Side-chain swaps in a minibinder against an Oceanithermus RES domain-containing protein

This site on the RES domain-containing protein from Oceanithermus poses a mixed chemical problem. Hydrophobic side chains from helices and strands lie beside charged residues and exposed loop backbone, so a binder must cover nonpolar surface while accommodating polar groups.

Target sequence: MARRLLWRITRKDRVQGAFTGKGAAKYGGRWNEKGTPVVYTAESLAGAMVELLAYYKDVRTLETRVYFRMDVDEELILGLDPNALPDDWRAFPYPPSAQKIGTLWHREAPSVGLRVPSVLIPETYNVLLNPEHPEFHRVTIDGPYPLAVDGRLADLVEAAYGRGGKG

Starting binder sequence: FTEEFVKELLEALKDHPELKSVVEETYAENPEKAFVWLVFLMSVAIQRPGLLPQEVKDQLQAIIKKYLELYIALN

Structure prediction before any mutation:
């Protein structure tokens, strides 16, 4: 039985609700409309870190965060192929097309997880989890663990984004 | 809508009897949910290395894209 490791980074002060999907429901995401609770995970901790850093553009945001490791039966995960998606799926602000597809998946609940392409890194995927799926209890969650940031990563991010400006 | 989607999938899969059966059985079991299930099941099949020739992957991708765009326009 094949298992998949998944990774989620969250703020230290939001550990209690890390797997409720309430944040995504409140603000919407690329793959969910407002009102739809979805948990966003990545297939690697490095991938989760890149997703977060692209959003906040400041490595210091990682200093206040923890991570979780999930273990999920591959049979509980379906997928989306990027070449089968509407052409605008990569757009920002998040396009209704991508949001409606993820909301449809959540509503009809065909699987606990949905493997979706990353907009940031080619050939890389993230995995959505439906916290309202009847089989969600089959996701094994370990954590929280402290997220340590090597100073060389901090130096690199500062060189790329922090040159004199605050944005 | 769903019936037309299924017919296009079956034609693309005419030489792939195992996947063709999956499509037929999924539709027969629950026609109302078949669209959603088949979009995601076929996406998994497209991404499985060595399962389908590129020509079939291209056809399935185009079919899924067409019907997702129709779904979005209607909803």
């Amino acid at each position: 039985m094949a298992r998949r490791l998944l990774w989620r980074i969250t703020r230290k002060d939001r550990v209690q609700g890390a797997f409720t999907g309430k944040g995504a429901a409140k603000y919407g995401g690329r793959w969910n409309e407002k009102g739809t609770p979805v948990v966003y995970t990545a297939e690697s901790l490095a991938g989760a870190m890149v997703e977060l850093l692209a959003y906040y553009k400041d490595v210091r945001t990682l200093e206040t965060r923890v991570y979780f490791r999930m273990d999920v039966d591959e049979e509980l995960i379906l997928g989306l192929d990027p070449n089968a998606l509407p052409d605008d799926w990569r757009a920002f602000p998040y396009p209704p097309s991508a949001q409606k597809i993820g909301t449809l998946w959540h509503r009809e609940a065909p699987s606990v997880g949905l493997r979706v392409p990353s907009v940031l890194i080619p050939e890389t995927y993230n995995v959505l989890l439906n916290p309202e799926h009847p089989e969600f209890h089959r996701v094994t969650i370990d954590g929280p663990y402290p997220l340590a940031v090597d100073g060389r990563l901090a130096d690199l991010v500062e060189a790329a984004y922090g040159r004199g400006g605050k944005g | 809508f769903t019936e037309e989607f299924v017919k296009e999938l079956l034609e693309a899969l005419k030489d792939h009897p195992e996947l063709k059966s999956v499509v037929e059985e999924t539709y027969a079991e629950n026609p109302e949910k078949a669209f959603v299930w088949l979009v995601f099941l076929m996406s998994v099949a497209i991404q499985r290395p060595g399962l389908l020739p590129q020509e079939v992957k291209d056809q399935l991708q185009a079919i899924i894209k067409k019907y997702l765009e129709l779904y979005i326009a209607l909803n």

The 75-residue binder meets the site mainly through its third and fourth helices. All structures and binding outcomes described here are computed rather than measured. Each mutant is made from, and compared with, the best design so far.

In this binder, Trp37Phe is predicted to boost binding. The tryptophan, in helix 3, rests against target Pro110, and phenylalanine keeps that contact while also reaching target Leu78. A side chain less bulky than tryptophan may simply fit better here. The swap is carried forward.

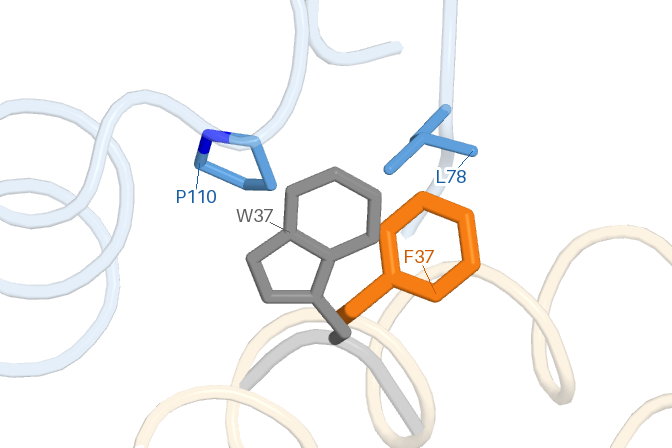
Trp37Phe beside target Leu78 and Pro110, with the old side chain in gray, the new one in orange and target residues in blue. Here and below, any dashes link polar atoms that lie close in one sampled model; some don't hold up in repeat predictions, and the text doesn't count them.

Introduced into the best design so far, Val36Arg severely impairs predicted binding. The helix 3 valine sits against target Leu104, Glu108 and Pro110, whereas the mutant cannot be placed reliably on the target. Arginine could in principle pair with the glutamate, but the space is probably too tight for it. Valine stays.

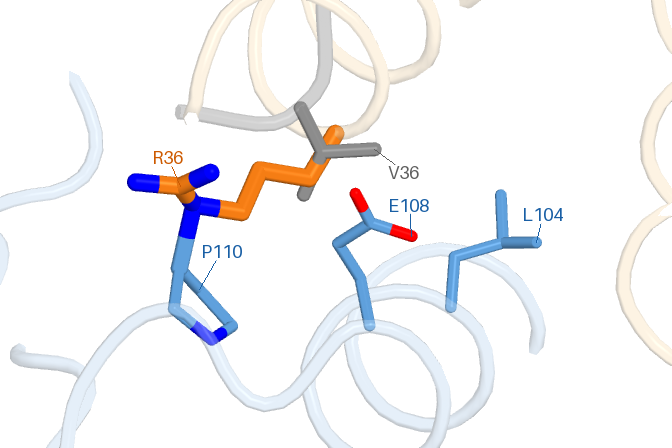
Val36Arg with target Leu104, Glu108 and Pro110.

The Gln47Ser mutant, modelled with the target, appears to be a weaker binder. From helix 3, glutamine touches target Asp81 and hydrogen-bonds to target Tyr125. Serine makes no lasting contact, presumably because its hydroxyl cannot reach that far. Binder Phe35 gains contact with target Leu104, but the swap is dropped.

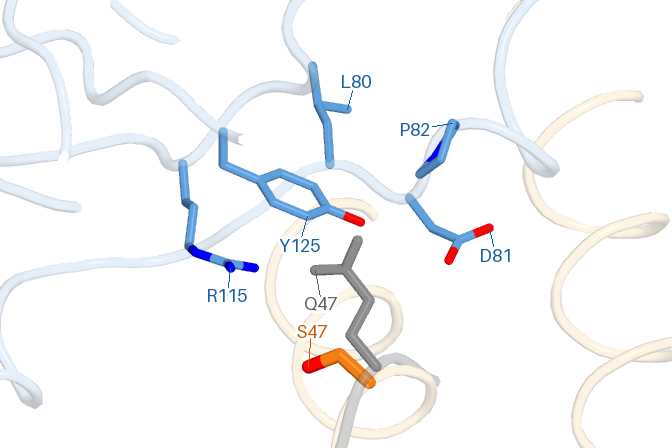
Gln47Ser with target Leu80, Asp81, Arg115 and Tyr125.

The effect of Ser43Asp is to lower computed affinity sharply. This helix 3 serine lies against target Leu80 and Asp81 and hydrogen-bonds to the latter's backbone. The mutant yields no dependable complex, plausibly because a larger, negatively charged group is pressed against an acidic loop. Serine is retained.

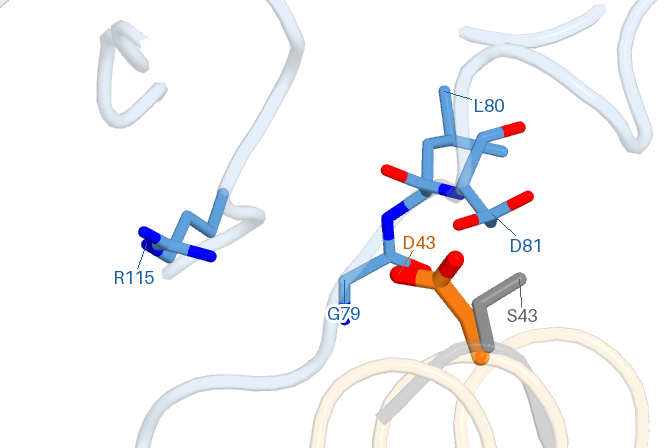
Ser43Asp laid onto the earlier design's pose, near target Gly79, Leu80, Asp81 and Arg115.

For Gln47Met, the predicted change in binding is a decrease. Methionine stretches along target Gly79, Leu80, Asp81 and Tyr125, yet lacks glutamine's hydrogen bond to the tyrosine. Together with the serine mutant, this suggests that the position needs both length and a polar tip. Glutamine remains.

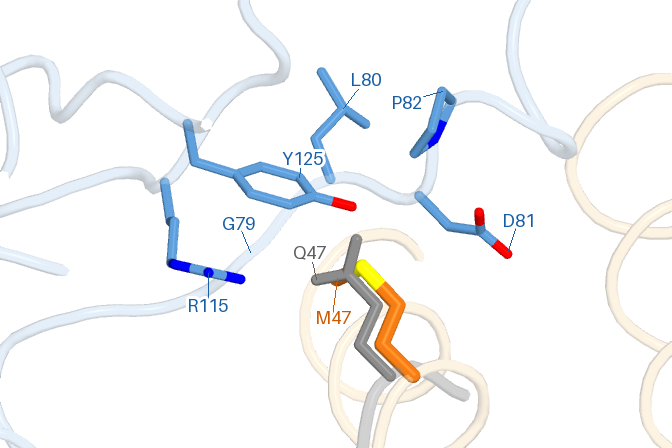
Gln47Met with target Gly79, Leu80, Asp81 and Tyr125.

Phe40Tyr counts as a large loss for predicted binding. From helix 3, phenylalanine nestles among target Leu78, Leu80, Ile101, Trp105, Pro110 and Leu114. Tyrosine gives up Ile101 and Pro110. Binder Ser43 and Val44 also part from target Leu80 and Leu78, respectively, and binder Gln47 loses its bond to target Tyr125. The added hydroxyl probably suits this hydrophobic pocket poorly and shifts the helix. The swap is discarded.

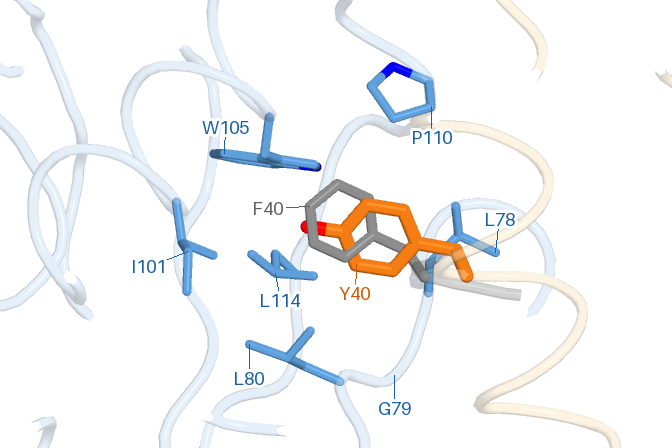
Phe40Tyr among target Leu78, Leu80, Ile101, Trp105, Pro110 and Leu114.

In this binder, Phe35His is not expected to alter binding appreciably. The helix 3 phenylalanine only grazes target Leu104, and histidine has no persistent partner. Binder Lys33 gains a salt bridge to target Glu108 and binder Ile72 meets target Lys100, while binder Val36 and Phe40 lose touch with target Pro110 and Ile101, respectively. These shifts may offset one another. Phenylalanine stays.

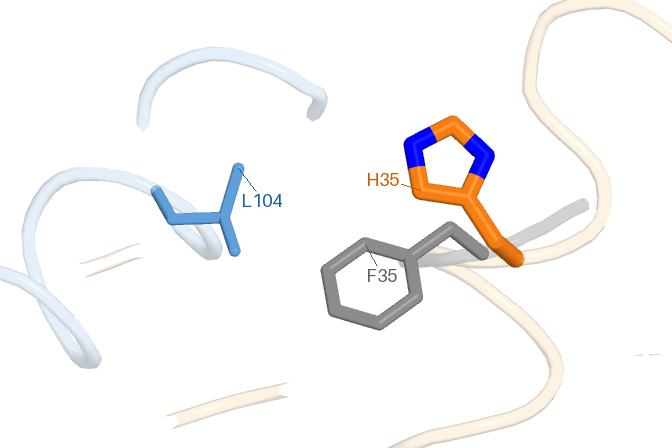
Phe35His beside target Leu104.

Made in the best design so far, the Leu68Val swap greatly impairs modelled binding. Leucine in helix 4 leans on target Ile101. Valine keeps that contact and adds target Pro86, while binder Gln61 loses contact with target Ala84. The contacts alone do not explain so large a loss, although valine's shorter reach and lower helix propensity may contribute. Leucine is kept.

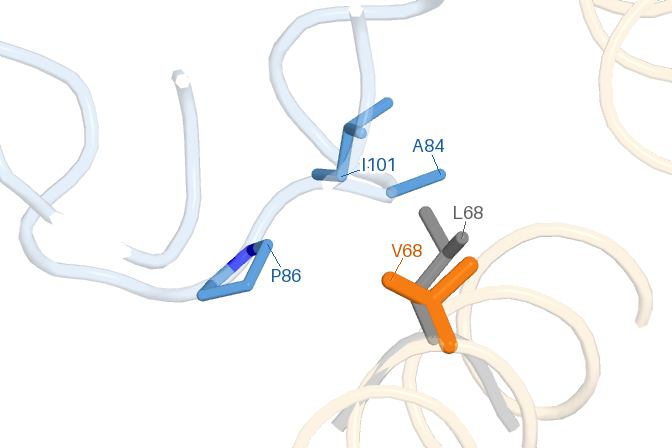
Leu68Val with target Ala84, Pro86 and Ile101.

Modelled with the target, the Phe40Asn mutant seems a far weaker binder. No reliable bound arrangement emerges once the ring is gone. A small, polar amide would probably leave the pocket around target Leu78, Trp105 and Leu114 underfilled and find few hydrogen-bond partners there. The mutant is set aside.

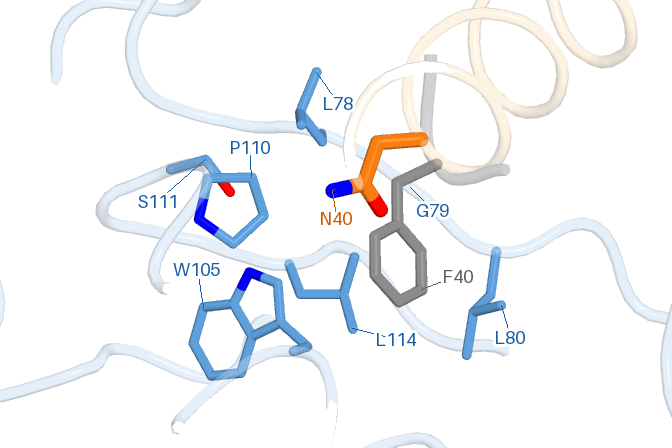
Phe40Asn laid onto the earlier design's pose, among target Leu78, Leu80, Trp105, Pro110 and Leu114.

What Ser43Val does to this binder is lower its predicted affinity steeply. The mutant has no trustworthy placement on the target. Valine lacks the hydroxyl that bonds to the backbone of target Asp81, and it adds branched bulk. Given the aspartate result, this close approach appears to suit a small, neutral, polar residue, and serine remains.

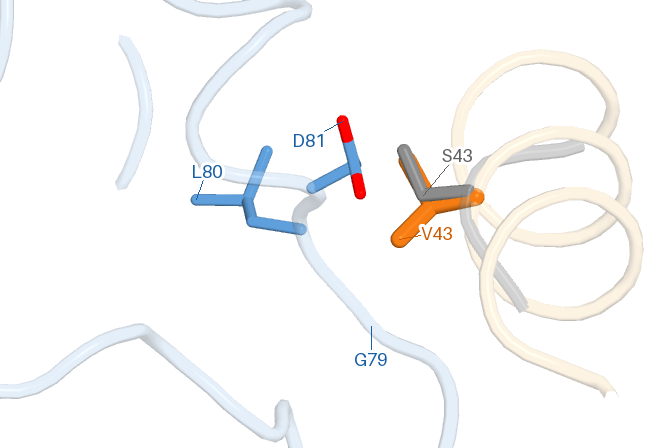
Ser43Val laid onto the earlier design's pose, beside target Gly79, Leu80 and Asp81.

The computed change in binding for Leu41Lys is an increase. Leucine in helix 3 merely brushes target Leu78, whereas lysine settles against it. No salt bridge appears, so the benefit may come from lysine's methylene groups covering the target leucine while its charged tip stays in water. This swap joins Trp37Phe in the best design so far.

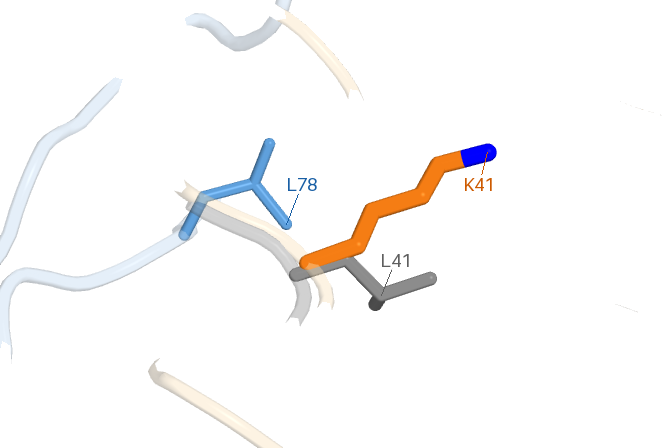
Leu41Lys beside target Leu78.

Phe1Met rates as neutral for predicted binding. Neither residue, in the binder's N-terminal loop, makes sustained contact with the target, which likely explains the indifference. The swap is not adopted.

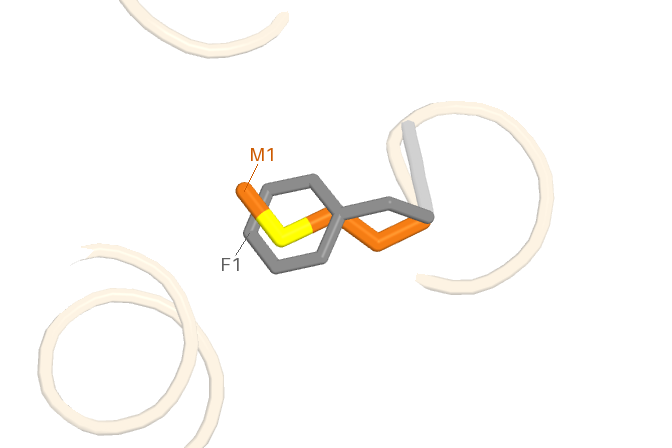
Phe1Met, with no target residue close enough to be drawn.

In this binder, Phe37Val leaves expected binding about the same. In the best design so far, phenylalanine rests on target Pro110, which valine only skims. Close packing here therefore seems dispensable, consistent with the earlier gain coming from the removal of tryptophan's bulk. Phenylalanine is retained.

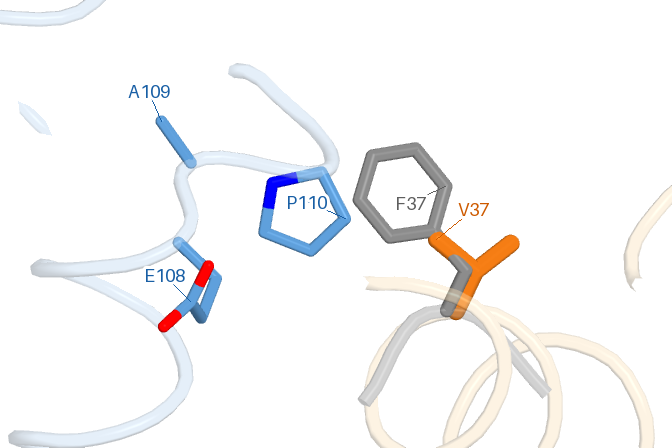
Phe37Val with target Glu108, Ala109 and Pro110.

Placed in the best design so far, Tyr71Trp does not appreciably alter predicted binding. The helix 4 tyrosine contacts target Leu104 and hydrogen-bonds to target Arg107. Tryptophan keeps the leucine contact and exchanges the bond for packing against target Lys100. Meanwhile, binder Gln47 gains a hydrogen bond to target Arg115, and binder Asn75 loses its backbone bond to target Lys100. Either aromatic ring seems adequate, and tyrosine stays.

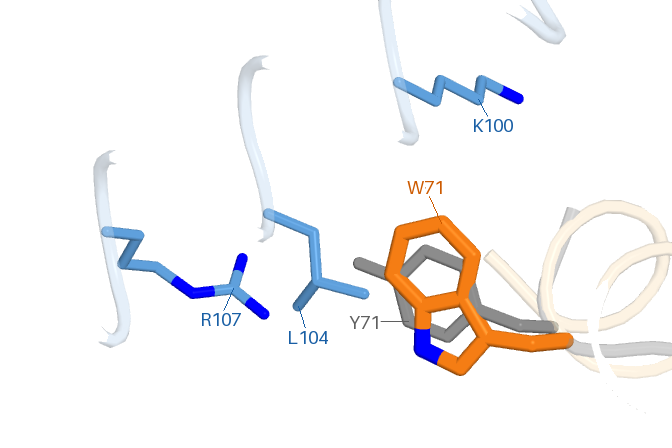
Tyr71Trp with target Lys100, Leu104 and Arg107.

The modelled Asn75Glu mutant appears no different as a binder. At the binder's C-terminus, a backbone hydrogen bond to target Lys100 gives way to packing against the same lysine. The opposite charges form no salt bridge, perhaps because the chain end is mobile and solvated. Asparagine is kept.

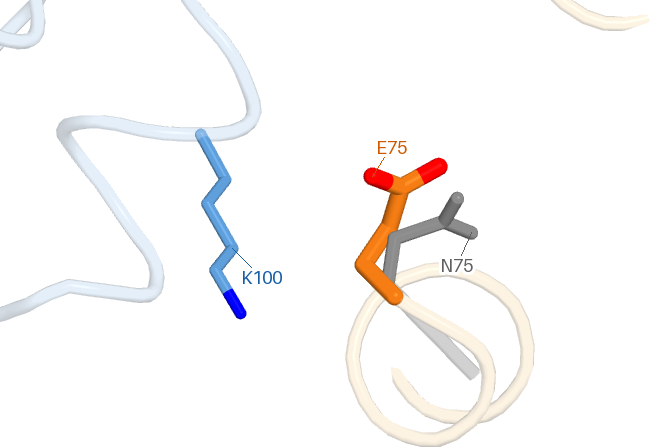
Asn75Glu beside target Lys100.

The effect of Phe40Ile is to lower predicted affinity. Isoleucine still touches target Leu78, Pro110 and Leu114 but misses Leu80, Ile101 and Trp105. Binder Gln47 trades its bond to target Tyr125 for one to the backbone of target Gly79, and other contacts rearrange along both helices. The loss is milder than with tyrosine or asparagine, suggesting that isoleucine has suitable chemistry but fills the pocket incompletely. The swap is dropped.

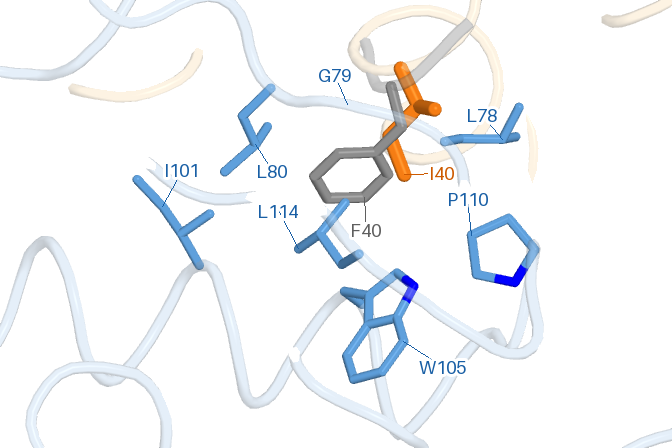
Phe40Ile among target Leu78, Leu80, Ile101, Trp105, Pro110 and Leu114.

For Phe40Glu, the computed change in binding is a large decrease. The mutant finds no convincing position on the target. Putting a carboxylate where the ring sits would strip water from a charge in nonpolar surroundings, a likely source of the penalty. Phenylalanine remains.

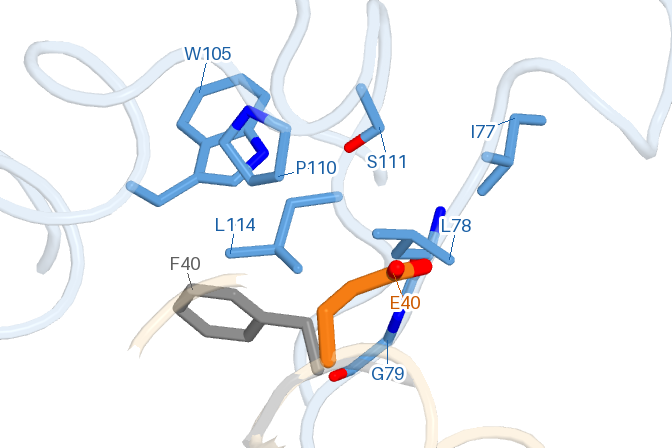
Phe40Glu laid onto the earlier design's pose, among target Leu78, Trp105, Pro110 and Leu114.

Val36Ala counts as a gain for predicted binding. Alanine touches target Leu104 and Glu108 just as valine does, so the contacts do not account for the difference. Its smaller size may ease a tight fit, in keeping with the arginine result, and it also favors helix formation. The swap is kept.

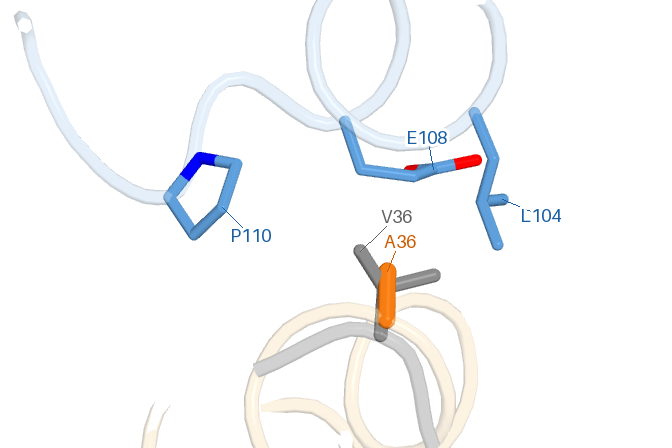
Val36Ala with target Leu104, Glu108 and Pro110.

The best design of the series combines Val36Ala, Trp37Phe and Leu41Lys, and its predicted binding ranks far above that of the starting design.

Final binder sequence: FTEEFVKELLEALKDHPELKSVVEETYAENPEKAFAFLVFKMSVAIQRPGLLPQEVKDQLQAIIKKYLELYIALN

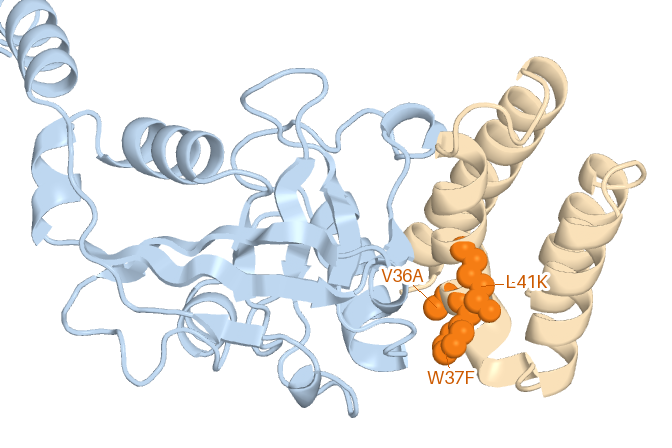
The final complex, with the target in pale blue, the binder in pale orange and the side chains from Val36Ala, Trp37Phe and Leu41Lys as orange spheres.

Against this target, the predictions favor a phenylalanine at binder position 40, filling the pocket formed by target Leu78, Leu80, Ile101, Trp105, Pro110 and Leu114, and a leucine at binder position 68 against target Ile101. Alongside these, they favor a small serine at binder position 43, close to target Leu80 and Asp81, and a glutamine at 47 that can hydrogen-bond to target Tyr125. Binder Gln61 and Lys65 make polar contacts with target Asp81 and Asp87, respectively, although no mutant tests their importance.

Around this core, the binder fares best in the models with alanine at 36, something smaller than tryptophan at 37 and lysine at 41, while positions 1, 35, 71 and 75 tolerate the swaps tried. The predictions argue against polarity, charge or a smaller side chain at 40, added bulk or negative charge at 43, a short or nonpolar residue at 47, a long charged one at 36 and a short, beta-branched one at 68.